An arginine stands out on the target's binding site, projecting from a helix between two phenylalanines and placing a positive charge beside a nonpolar patch. The target is an SXP/RAL-2 family protein from Strongyloidea that contains an Ani s 5-like cation-binding domain, and the binder is a 65-residue minibinder with two helices. All structures and effects on binding described here come from computational prediction, not from experiment.

Target sequence: MMFSALCFVLTSSLIAATPLSRRMQDPMDRRISLDKLLDTKTSFTRAALDYYLDILDDYEDYVPKEIQEVFDDLTDSTKNEMVAAVNDIEAGKIKIPNNAQKIVDYIAKRTPQLGDNIDRAMDDLMDNVNKLRPETKTAFNKWWSRVFETVSVPRELLANRIARLIADFKAAYDKASQAIKDDVRKVWPEAYNLLESDFADRFAAAAKKFADGGLTMDIHVLSADADYPPKAPKVKINDRQRHFNDELGLDFDA

Starting binder sequence: SRELLIGLLRMVYANKEINEAERRLREAEDDGDDEDADEYRAMIAFWSNYFEQGAPQFLNAISQS

Structure prediction before any mutation:
Amino acid sequence: MMFSALCFVLTSSLIAATPLSRRMQDPMDRRISLDKLLDTKTSFTRAALDYYLDILDDYEDYVPKEIQEVFDDLTDSTKNEMVAAVNDIEAGKIKIPNNAQKIVDYIAKRTPQLGDNIDRAMDDLMDNVNKLRPETKTAFNKWWSRVFETVSVPRELLANRIARLIADFKAAYDKASQAIKDDVRKVWPEAYNLLESDFADRFAAAAKKFADGGLTMDIHVLSADADYPPKAPKVKINDRQRHFNDELGLDFDA
Amino acid sequence: SRELLIGLLRMVYANKEINEAERRLREAEDDGDDEDADEYRAMIAFWSNYFEQGAPQFLNAISQS
């Protein structure tokens, strides 16, 4: 159903929406707190949900409005039910098929406000598709169908198939006519900002390597590692200002 | 899903570090400072690899959710 395709759009937009925007005086301490908050051994909490929703708001320029609508005006009751649903699934109290679409369908049914918001977002998505010129509408329908095909694969294949989708979509976008890109900019300026970013270039290249079997996860390398690059460069800049700009402006140039 | 967000945040952080190092590399090249330019090239290579290591973490996390 259309719901699973919305889930992949939401996931892709969360990729764009999670750059840290918070003005922090001690970013090292904030990163440590974020890692602890996101620890998979800790139960999912209302505070964690509120944190993710705050990130979504902070990065609205990279989140299509249809996706923002999914999370608009959620009541305390709905947010609490979202938290409870996630914890029930993680605890194994609910027997949901190992299929991303069916998990999201369950969450939407358990939280009717979220389900209503998703239905409204889908209606607005289709209204925006109807504003597209024929060439752009044809391209949208092709990739929309590909999203449904991708989410329908067995869970074991999902990572590879999503990676192929990301790589192929970005390559097609880069080759697309200016008319298509102008339509995307007009209808989805947030997606346009993401698709034109250096992050999207790098992520699509990494996704292609993953899909081609050229990347393997090395869990020893992915830790917050003291093996950063060689010693600080001998560039004559204010170290306080450089660290300040790096930690505060991590996502402003994307 | 939590692993998904951690992988994403690490890629975002690496992307920022690459962009800054590229900016500094251009400045070092314009100034003719070959030693600094080599240092920034090493930083770009390190963070590019870090970015590429974060992508499997994110993509595999999607398959878990």
């Amino acid at each position: 159903m259309m719901f699973s395709a919305l889930c992949f759009v939401l996931t892709s937009s969360l990729i764009a929406a999670t750059p840290l925007s918070r003005r922090m005086q001690d970013p090292m301490d904030r990163r440590i707190s974020l890692d602890k908050l996101l620890d998979t051994k800790t139960s999912f909490t209302r505070a964690a949900l509120d944190y993710y929703l705050d990130i979504l708001d902070d990065y609205e320029d990279y989140v299509p409005k249809e996706i923002q609508e999914v999370f608009d005006d959620l009541t305390d009751s709905t947010k609490n039910e979202m938290v409870a649903a996630v914890n029930d699934i993680e605890a194994g109290k609910i027997k949901i098929p190992n299929n991303a679409q069916k998990i999201v369908d369950y969450i939407a049914k358990r939280t009717p406000q979220l389900g209503d918001n998703i239905d409204r977002a889908m209606d607005d998505l289709m209204d925006n598709v109807n504003k597209l010129r024929p060439e752009t509408k044809t391209a949208f329908n092709k990739w929309w169908s590909r999203v449904f095909e991708t989410v329908s694969v067995p869970r074991e294949l999902l990572a590879n198939r999503i990676a192929r989708l990301i790589a192929d979509f970005k390559a097609a976008y880069d080759k697309a006519s200016q008319a298509i890109k102008d339509d995307v900019r007009k209808v989805w300026p947030e997606a346009y900002n993401l698709l034109e970013s250096d992050f999207a270039d790098r992520f699509a290249a990494a996704a292609k390597k993953f899909a081609d079997g050229g990347l393997t996860m090395d869990i020893h390398v992915l830790s917050a590692d003291a093996d950063y690059p060689p010693k600080a460069p001998k560039v004559k800049i204010n170290d306080r200002q450089r660290h300040f700009n790096d930690e505060l402006g991590l996502d402003f140039d994307a | 899903s939590r692993e998904l967000l951690i992988g994403l945040l690490r890629m975002v952080y690496a992307n920022k570090e690459i962009n800054e190092a590229e900016r500094r590399l251009r400045e070092a090249e314009d100034d003719g400072d070959d030693e600094d330019a080599d240092e920034y090239r090493a930083m770009i290579a390190f963070w590019s690899n870090y970015f590429e290591q974060g992508a499997p973490q994110f993509l595999n996390a999607i398959s878990q959710s």

At the start, the binder's first helix meets that arginine, Arg202, with Asn15, Ile18, Asn19 and Glu22, while binder Met11 and Phe51 rest against target Phe199 and Phe203. The second helix also reaches target Phe210 and a proline-rich loop around Pro233. Each trial is compared with the working design, the best variant up to that point.

The first trial puts glutamine in place of Glu39 and glycine in place of Ser63, and the result is a better predicted binder. Glu39 lies against target Pro233, whereas Gln39 contacts Val235 and hydrogen bonds to the Lys236 backbone. Gly63 gives up a backbone hydrogen bond to target Arg155. The new loop contact may outweigh that loss, but the pose shifts and neither mutation is tested alone. Both are carried forward.

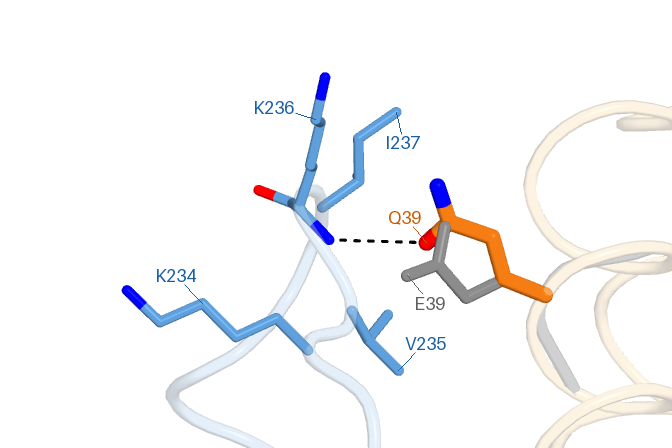
Glutamine (orange) in place of Glu39 (gray), with target Lys234 to Ile237 in blue and the old binder laid onto the new pose. In every panel, a dashed line is a polar contact in that particular model; the text goes by what most predictions agree on, which may be fewer bonds.

With leucine in place of Asp36 and glutamine in place of Met43, the predicted effect is positive. Position 36 only grazes the target in either form. Gln43 keeps methionine's contact with target Val235 and adds a hydrogen bond to the Pro233 backbone, although binder Tyr50 loses one to target Asp227. An amide plausibly suits the loop's exposed backbone, but the gain belongs to the pair, and both join the working design.

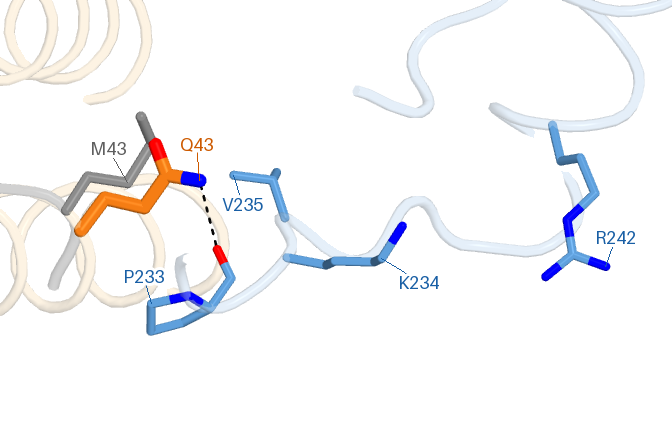
Glutamine in place of Met43, with target Pro233, Lys234, Val235 and Arg242.

Phenylalanine in place of Asn15 makes a far poorer predicted binder. Asn15 sits against target Phe199 and hydrogen bonds to both its backbone and Arg202. The variant cannot be placed reliably on the target, so its contacts are unknown. One reasonable inference is that an aromatic ring is too bulky for this spot. Asn15 stays.

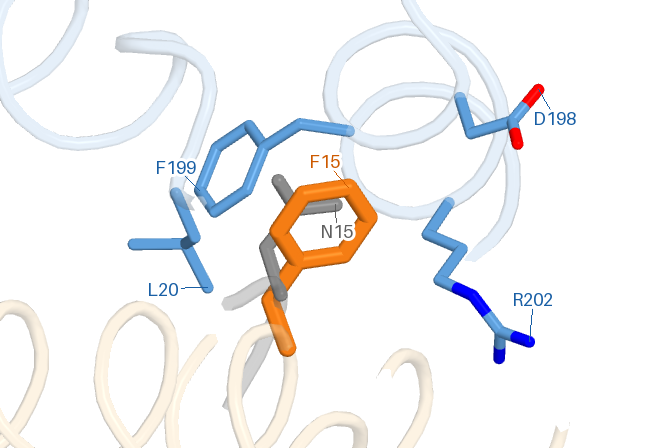
Phenylalanine in place of Asn15, with target Leu20, Asp198, Phe199 and Arg202.

The next trial combines methionine in place of Phe46 with tyrosine in place of Phe51, and the predicted effect is strongly negative. Phe46 spans target Pro230 to Pro233, while Met46 contacts only Tyr228. The new tyrosine hydrogen bonds to the backbone of target Phe199 and Phe203 but no longer meets Ala206. The pose shifts, and binder Gln39 loses its hydrogen bond. Either removing the ring from the loop or pushing a hydroxyl into a nonpolar patch could be responsible. Neither mutation is kept.

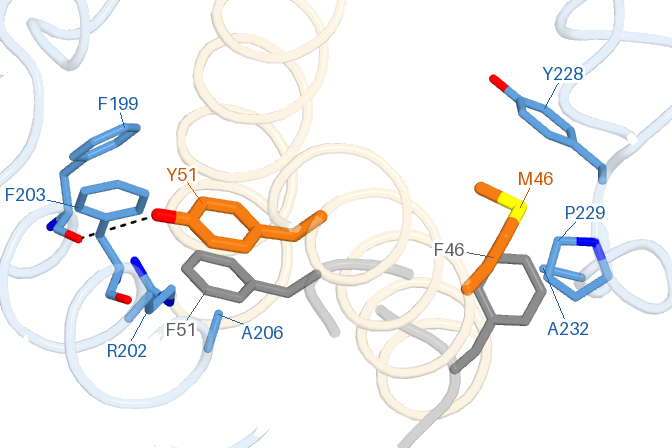
Tyrosine in place of Phe51 and methionine in place of Phe46, with target residues including Phe199, Phe203, Ala206 and Tyr228.

Tyrosine in place of Gln39, together with methionine in place of Glu52, gives a poorer predicted binder. In a shifted pose, Tyr39 lies along target Lys231 to Pro233 and lacks the hydrogen bond to Lys236. Met52 still touches target Leu215 but cannot form glutamate's salt bridge with Lys209. The new packing apparently fails to repay the lost polar interactions, and the working design stands.

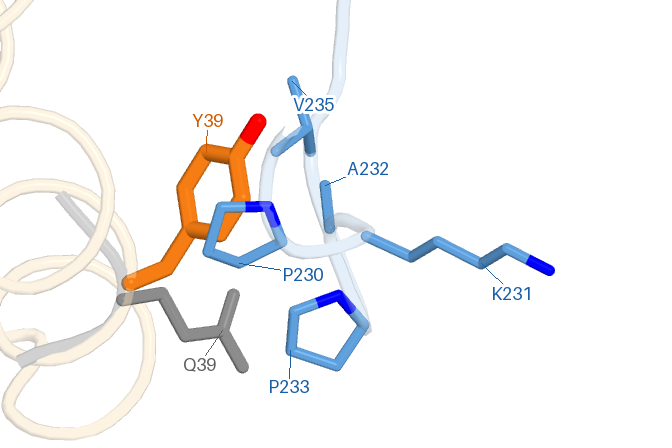
Tyrosine in place of Gln39, with target Pro230 to Pro233 and Val235, and the old binder laid onto the new pose.

For tryptophan in place of Gln43, the predicted effect is negative. The indole contacts target Pro230 and Phe252, abandoning glutamine's hydrogen bond to Pro233 and its contact with Val235. The pose moves, and binder Gln39 also loses its hold on target Val235 and Lys236. This single mutation suggests that a large ring here disturbs the loop contacts of both glutamines. Gln43 is retained.

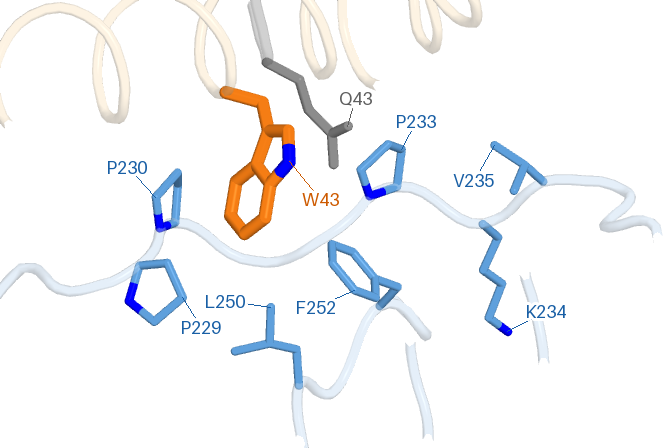
Tryptophan in place of Gln43, with target residues including Pro230, Pro233, Val235 and Phe252.

A variant with serine in place of Gln57 and glycine in place of Asn60 is a poorer predicted binder. Gln57 reaches target Val221, and Asn60 reaches Phe210 and Met217, but their shorter replacements hardly meet the target. Lost packing is a likely cause, and glycine may also loosen the helix. The pair is set aside.

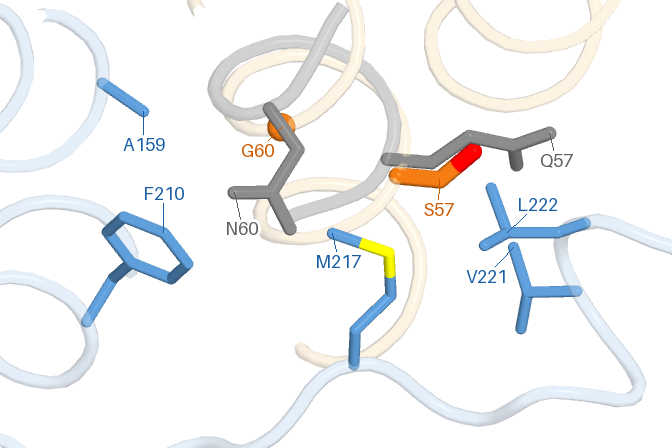
Glycine in place of Asn60 and serine in place of Gln57, with target Ala159, Phe210, Met217, Val221 and Leu222.

Alanine in place of Pro56 yields a better predicted binder. Both residues contact target Phe210 and Leu215, so the differences lie elsewhere: binder Gln53 gains a hydrogen bond to the target's Thr216 backbone, and binder Tyr50 now meets target Val221. Proline lacks the amide hydrogen that a regular helix needs, so alanine may let the second helix seat its neighbouring side chains better. Ala56 enters the working design.

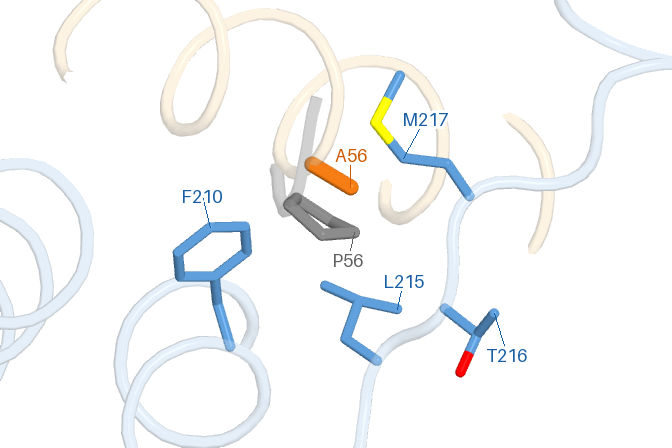
Alanine in place of Pro56, with target Phe210, Leu215, Thr216 and Met217.

Lysine in place of both Leu5 and Phe58 has a negative predicted effect. Leu5 rests on target Tyr51 and Phe58 on target Phe203, whereas Lys5 makes no stable contact and Lys58 only brushes target Ala16. Charged side chains appear to be poor substitutes on these aromatic surfaces, though each position's share is unresolved. Both mutations are dropped.

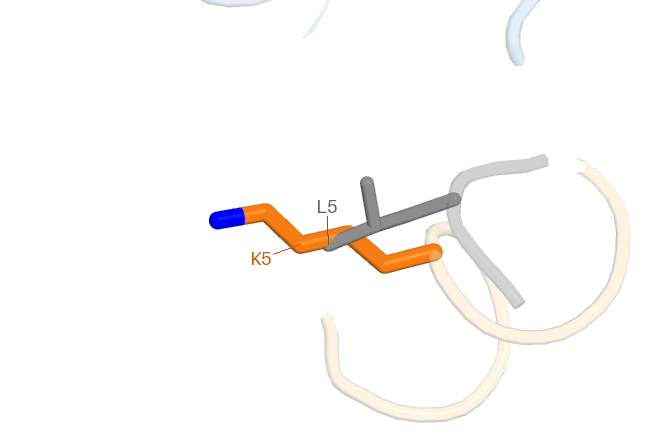
Lysine in place of Leu5, with the old binder laid onto the new pose and no target residue near enough to draw.

With alanine in place of Leu8, predicted binding is about the same. Leu8 only skims target Ile15, Thr18 and Phe199, and Ala8 has no consistent contact, so there seems to be little to lose. The working design keeps leucine.

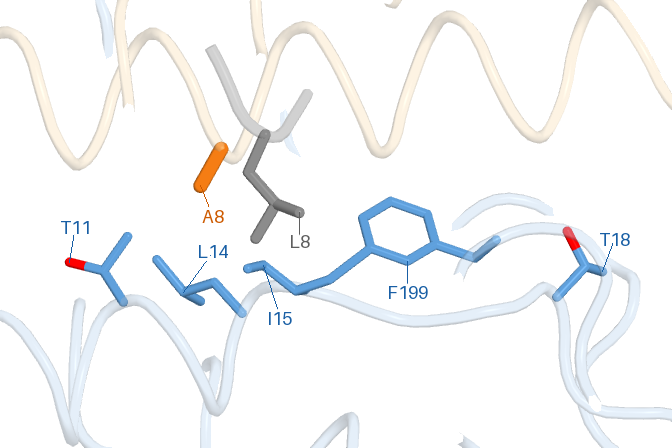
Alanine in place of Leu8, with target Thr11, Leu14, Ile15, Thr18 and Phe199.

Asparagine in place of Leu9 and isoleucine in place of Asn15 together have a neutral predicted effect. Asn9 loses leucine's packing and backbone hydrogen bond with target Tyr228. Ile15 contacts target Asp198, Phe199 and Arg202 without hydrogen bonding, and binder Asn19 loses its bond to Arg202. Isoleucine's packing may offset these losses, which would point to bulk, more than lost polarity, as the trouble with phenylalanine at position 15. Neither mutation is adopted.

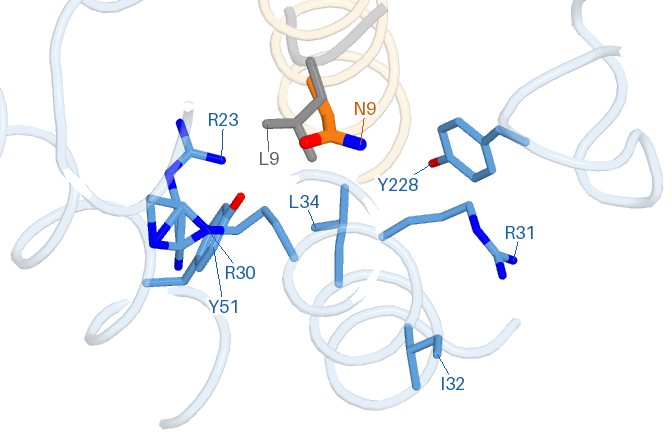
Asparagine in place of Leu9, with target residues including Arg30, Arg31, Leu34 and Tyr228.

A trial of methionine in place of Leu5 and tyrosine in place of Leu8 produces a comparable predicted binder. Met5 preserves the contact with target Tyr51 and extends to Tyr52, while Tyr8 remains at the fringe, near target Ile15 and Ala16. Position 5 thus seems to accept another nonpolar chain. The working design is unchanged.

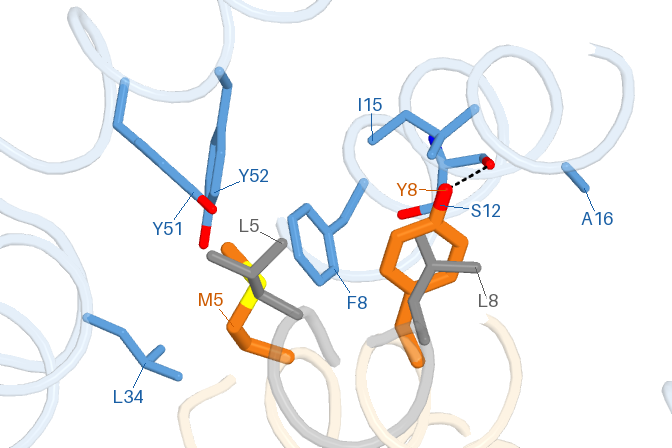
Tyrosine in place of Leu8 and methionine in place of Leu5, with target residues including Ile15, Ala16, Tyr51 and Tyr52.

Glutamine in place of Arg2, paired with phenylalanine in place of Gln53, leaves predicted binding essentially level. The pose shifts, and position 2 moves from target Leu38 to Leu37. Gln53 hydrogen bonds to the backbone of target Thr216 and Asp218, whereas Phe53 lies against Ile219 and Leu222. Nonpolar contact may be replacing polar contact of similar worth. The pair is not carried forward.

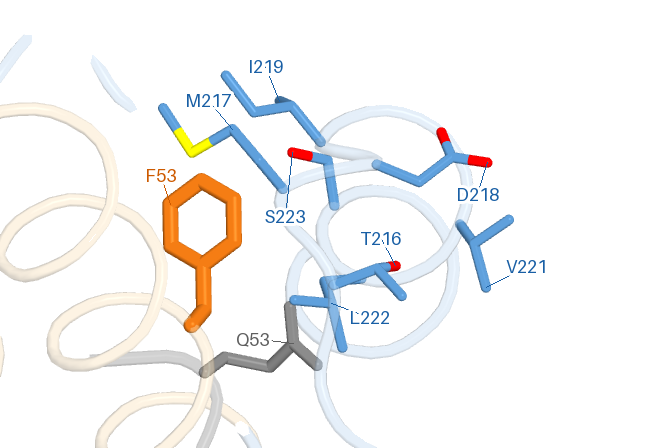
Phenylalanine in place of Gln53, with target residues including Thr216, Asp218, Ile219 and Leu222.

For aspartate in place of Asn15, the predicted effect is neutral. Aspartate stays against target Phe199 and forms a salt bridge with Arg202, but the hydrogen bond to the Phe199 backbone disappears. The two side chains are nearly equal in size, and the added charge pairing may balance the missing donor. Asn15 remains.

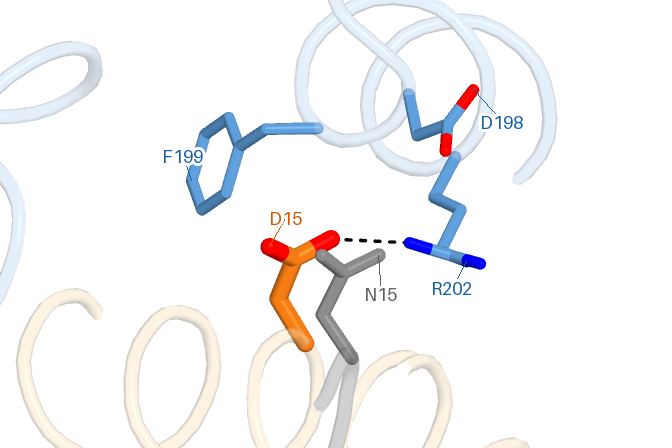
Aspartate in place of Asn15, with target Asp198, Phe199 and Arg202.

Leucine in place of Met11 gives neither a better nor a poorer predicted binder. Both side chains lie against target Phe199 and Phe203, suggesting that either medium-sized nonpolar residue can cover these rings. Methionine is kept.

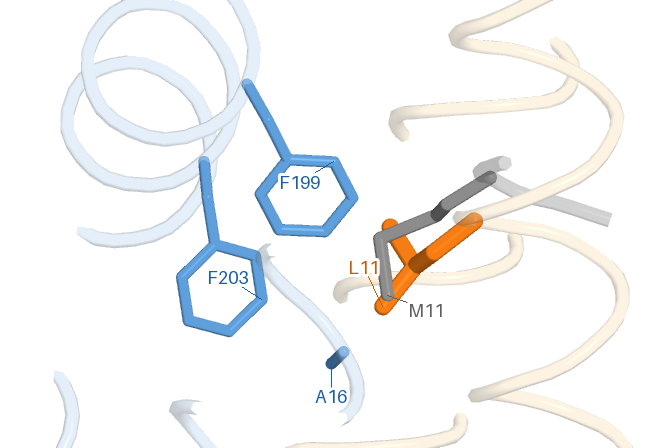
Leucine in place of Met11, with target Ala16, Phe199 and Phe203.

With glutamine in place of Ser1 and leucine in place of Asn60, there is no appreciable predicted effect. Position 1 makes little or no contact in either form. Leu60 keeps asparagine's contact with target Met217 and adds Phe210, a chemically sensible match that brings no evident gain in this pair. Neither mutation is taken up.

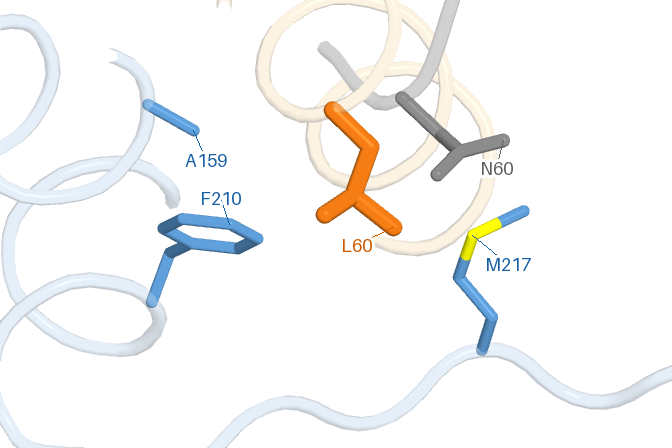
Leucine in place of Asn60, with target Ala159, Phe210 and Met217.

Leucine in place of Tyr13 and valine in place of Asn60 make a roughly equivalent predicted binder. Leu13 holds target Pro229, as tyrosine does, and adds Tyr228, while Val60 meets target Phe210 as well as Met217. The contacts do not explain why this extra packing brings no benefit. The working design stays as it is.

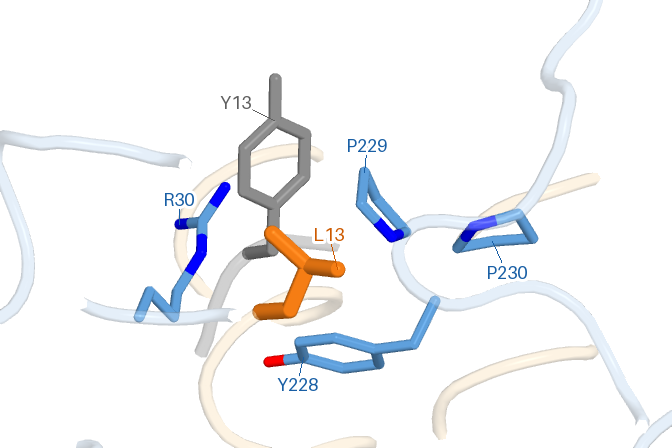
Leucine in place of Tyr13, with target Arg30, Tyr228, Pro229 and Pro230.

The best design of the series is the working design from the eighth trial, which carries Leu36, Gln39, Gln43, Ala56 and Gly63. It is a far better predicted binder than the start, and its interface is modelled with confidence.

Final binder sequence: SRELLIGLLRMVYANKEINEAERRLREAEDDGDDELADQYRAQIAFWSNYFEQGAAQFLNAIGQS

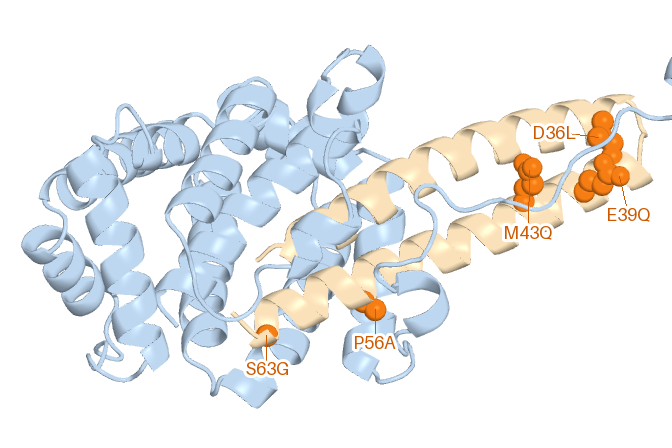
The final complex, with the target pale blue, the binder pale orange and the side chains that differ from the start as orange spheres.

Against this target, the predictions favor nonpolar cover for Phe199 and Phe203, supplied by methionine or leucine at binder position 11 and phenylalanine at 51 and 58. Beside that patch, binder Asn19 and Glu22 pair with target Arg202, and position 15 suits a compact residue: asparagine, aspartate or, in one paired trial, isoleucine. Along the target's proline-rich loop, they favor glutamines at binder positions 39 and 43 that hydrogen bond to the backbone, with phenylalanine at 46. Near target Lys209, Phe210 and Met217, the preferred binder has glutamate at 52, alanine over proline at 56, and asparagine, leucine or valine at 60. Binder position 5 accepts leucine or methionine, and position 8 tolerates a range of sizes.

The clearest things to avoid, according to the predictions, are large aromatic rings at binder positions 15 and 43. Paired trials, which cannot assign blame to one position, also argue against Met46 with Tyr51, Tyr39 with Met52, shortened side chains at 57 and 60, and lysines at 5 and 58 of the binder.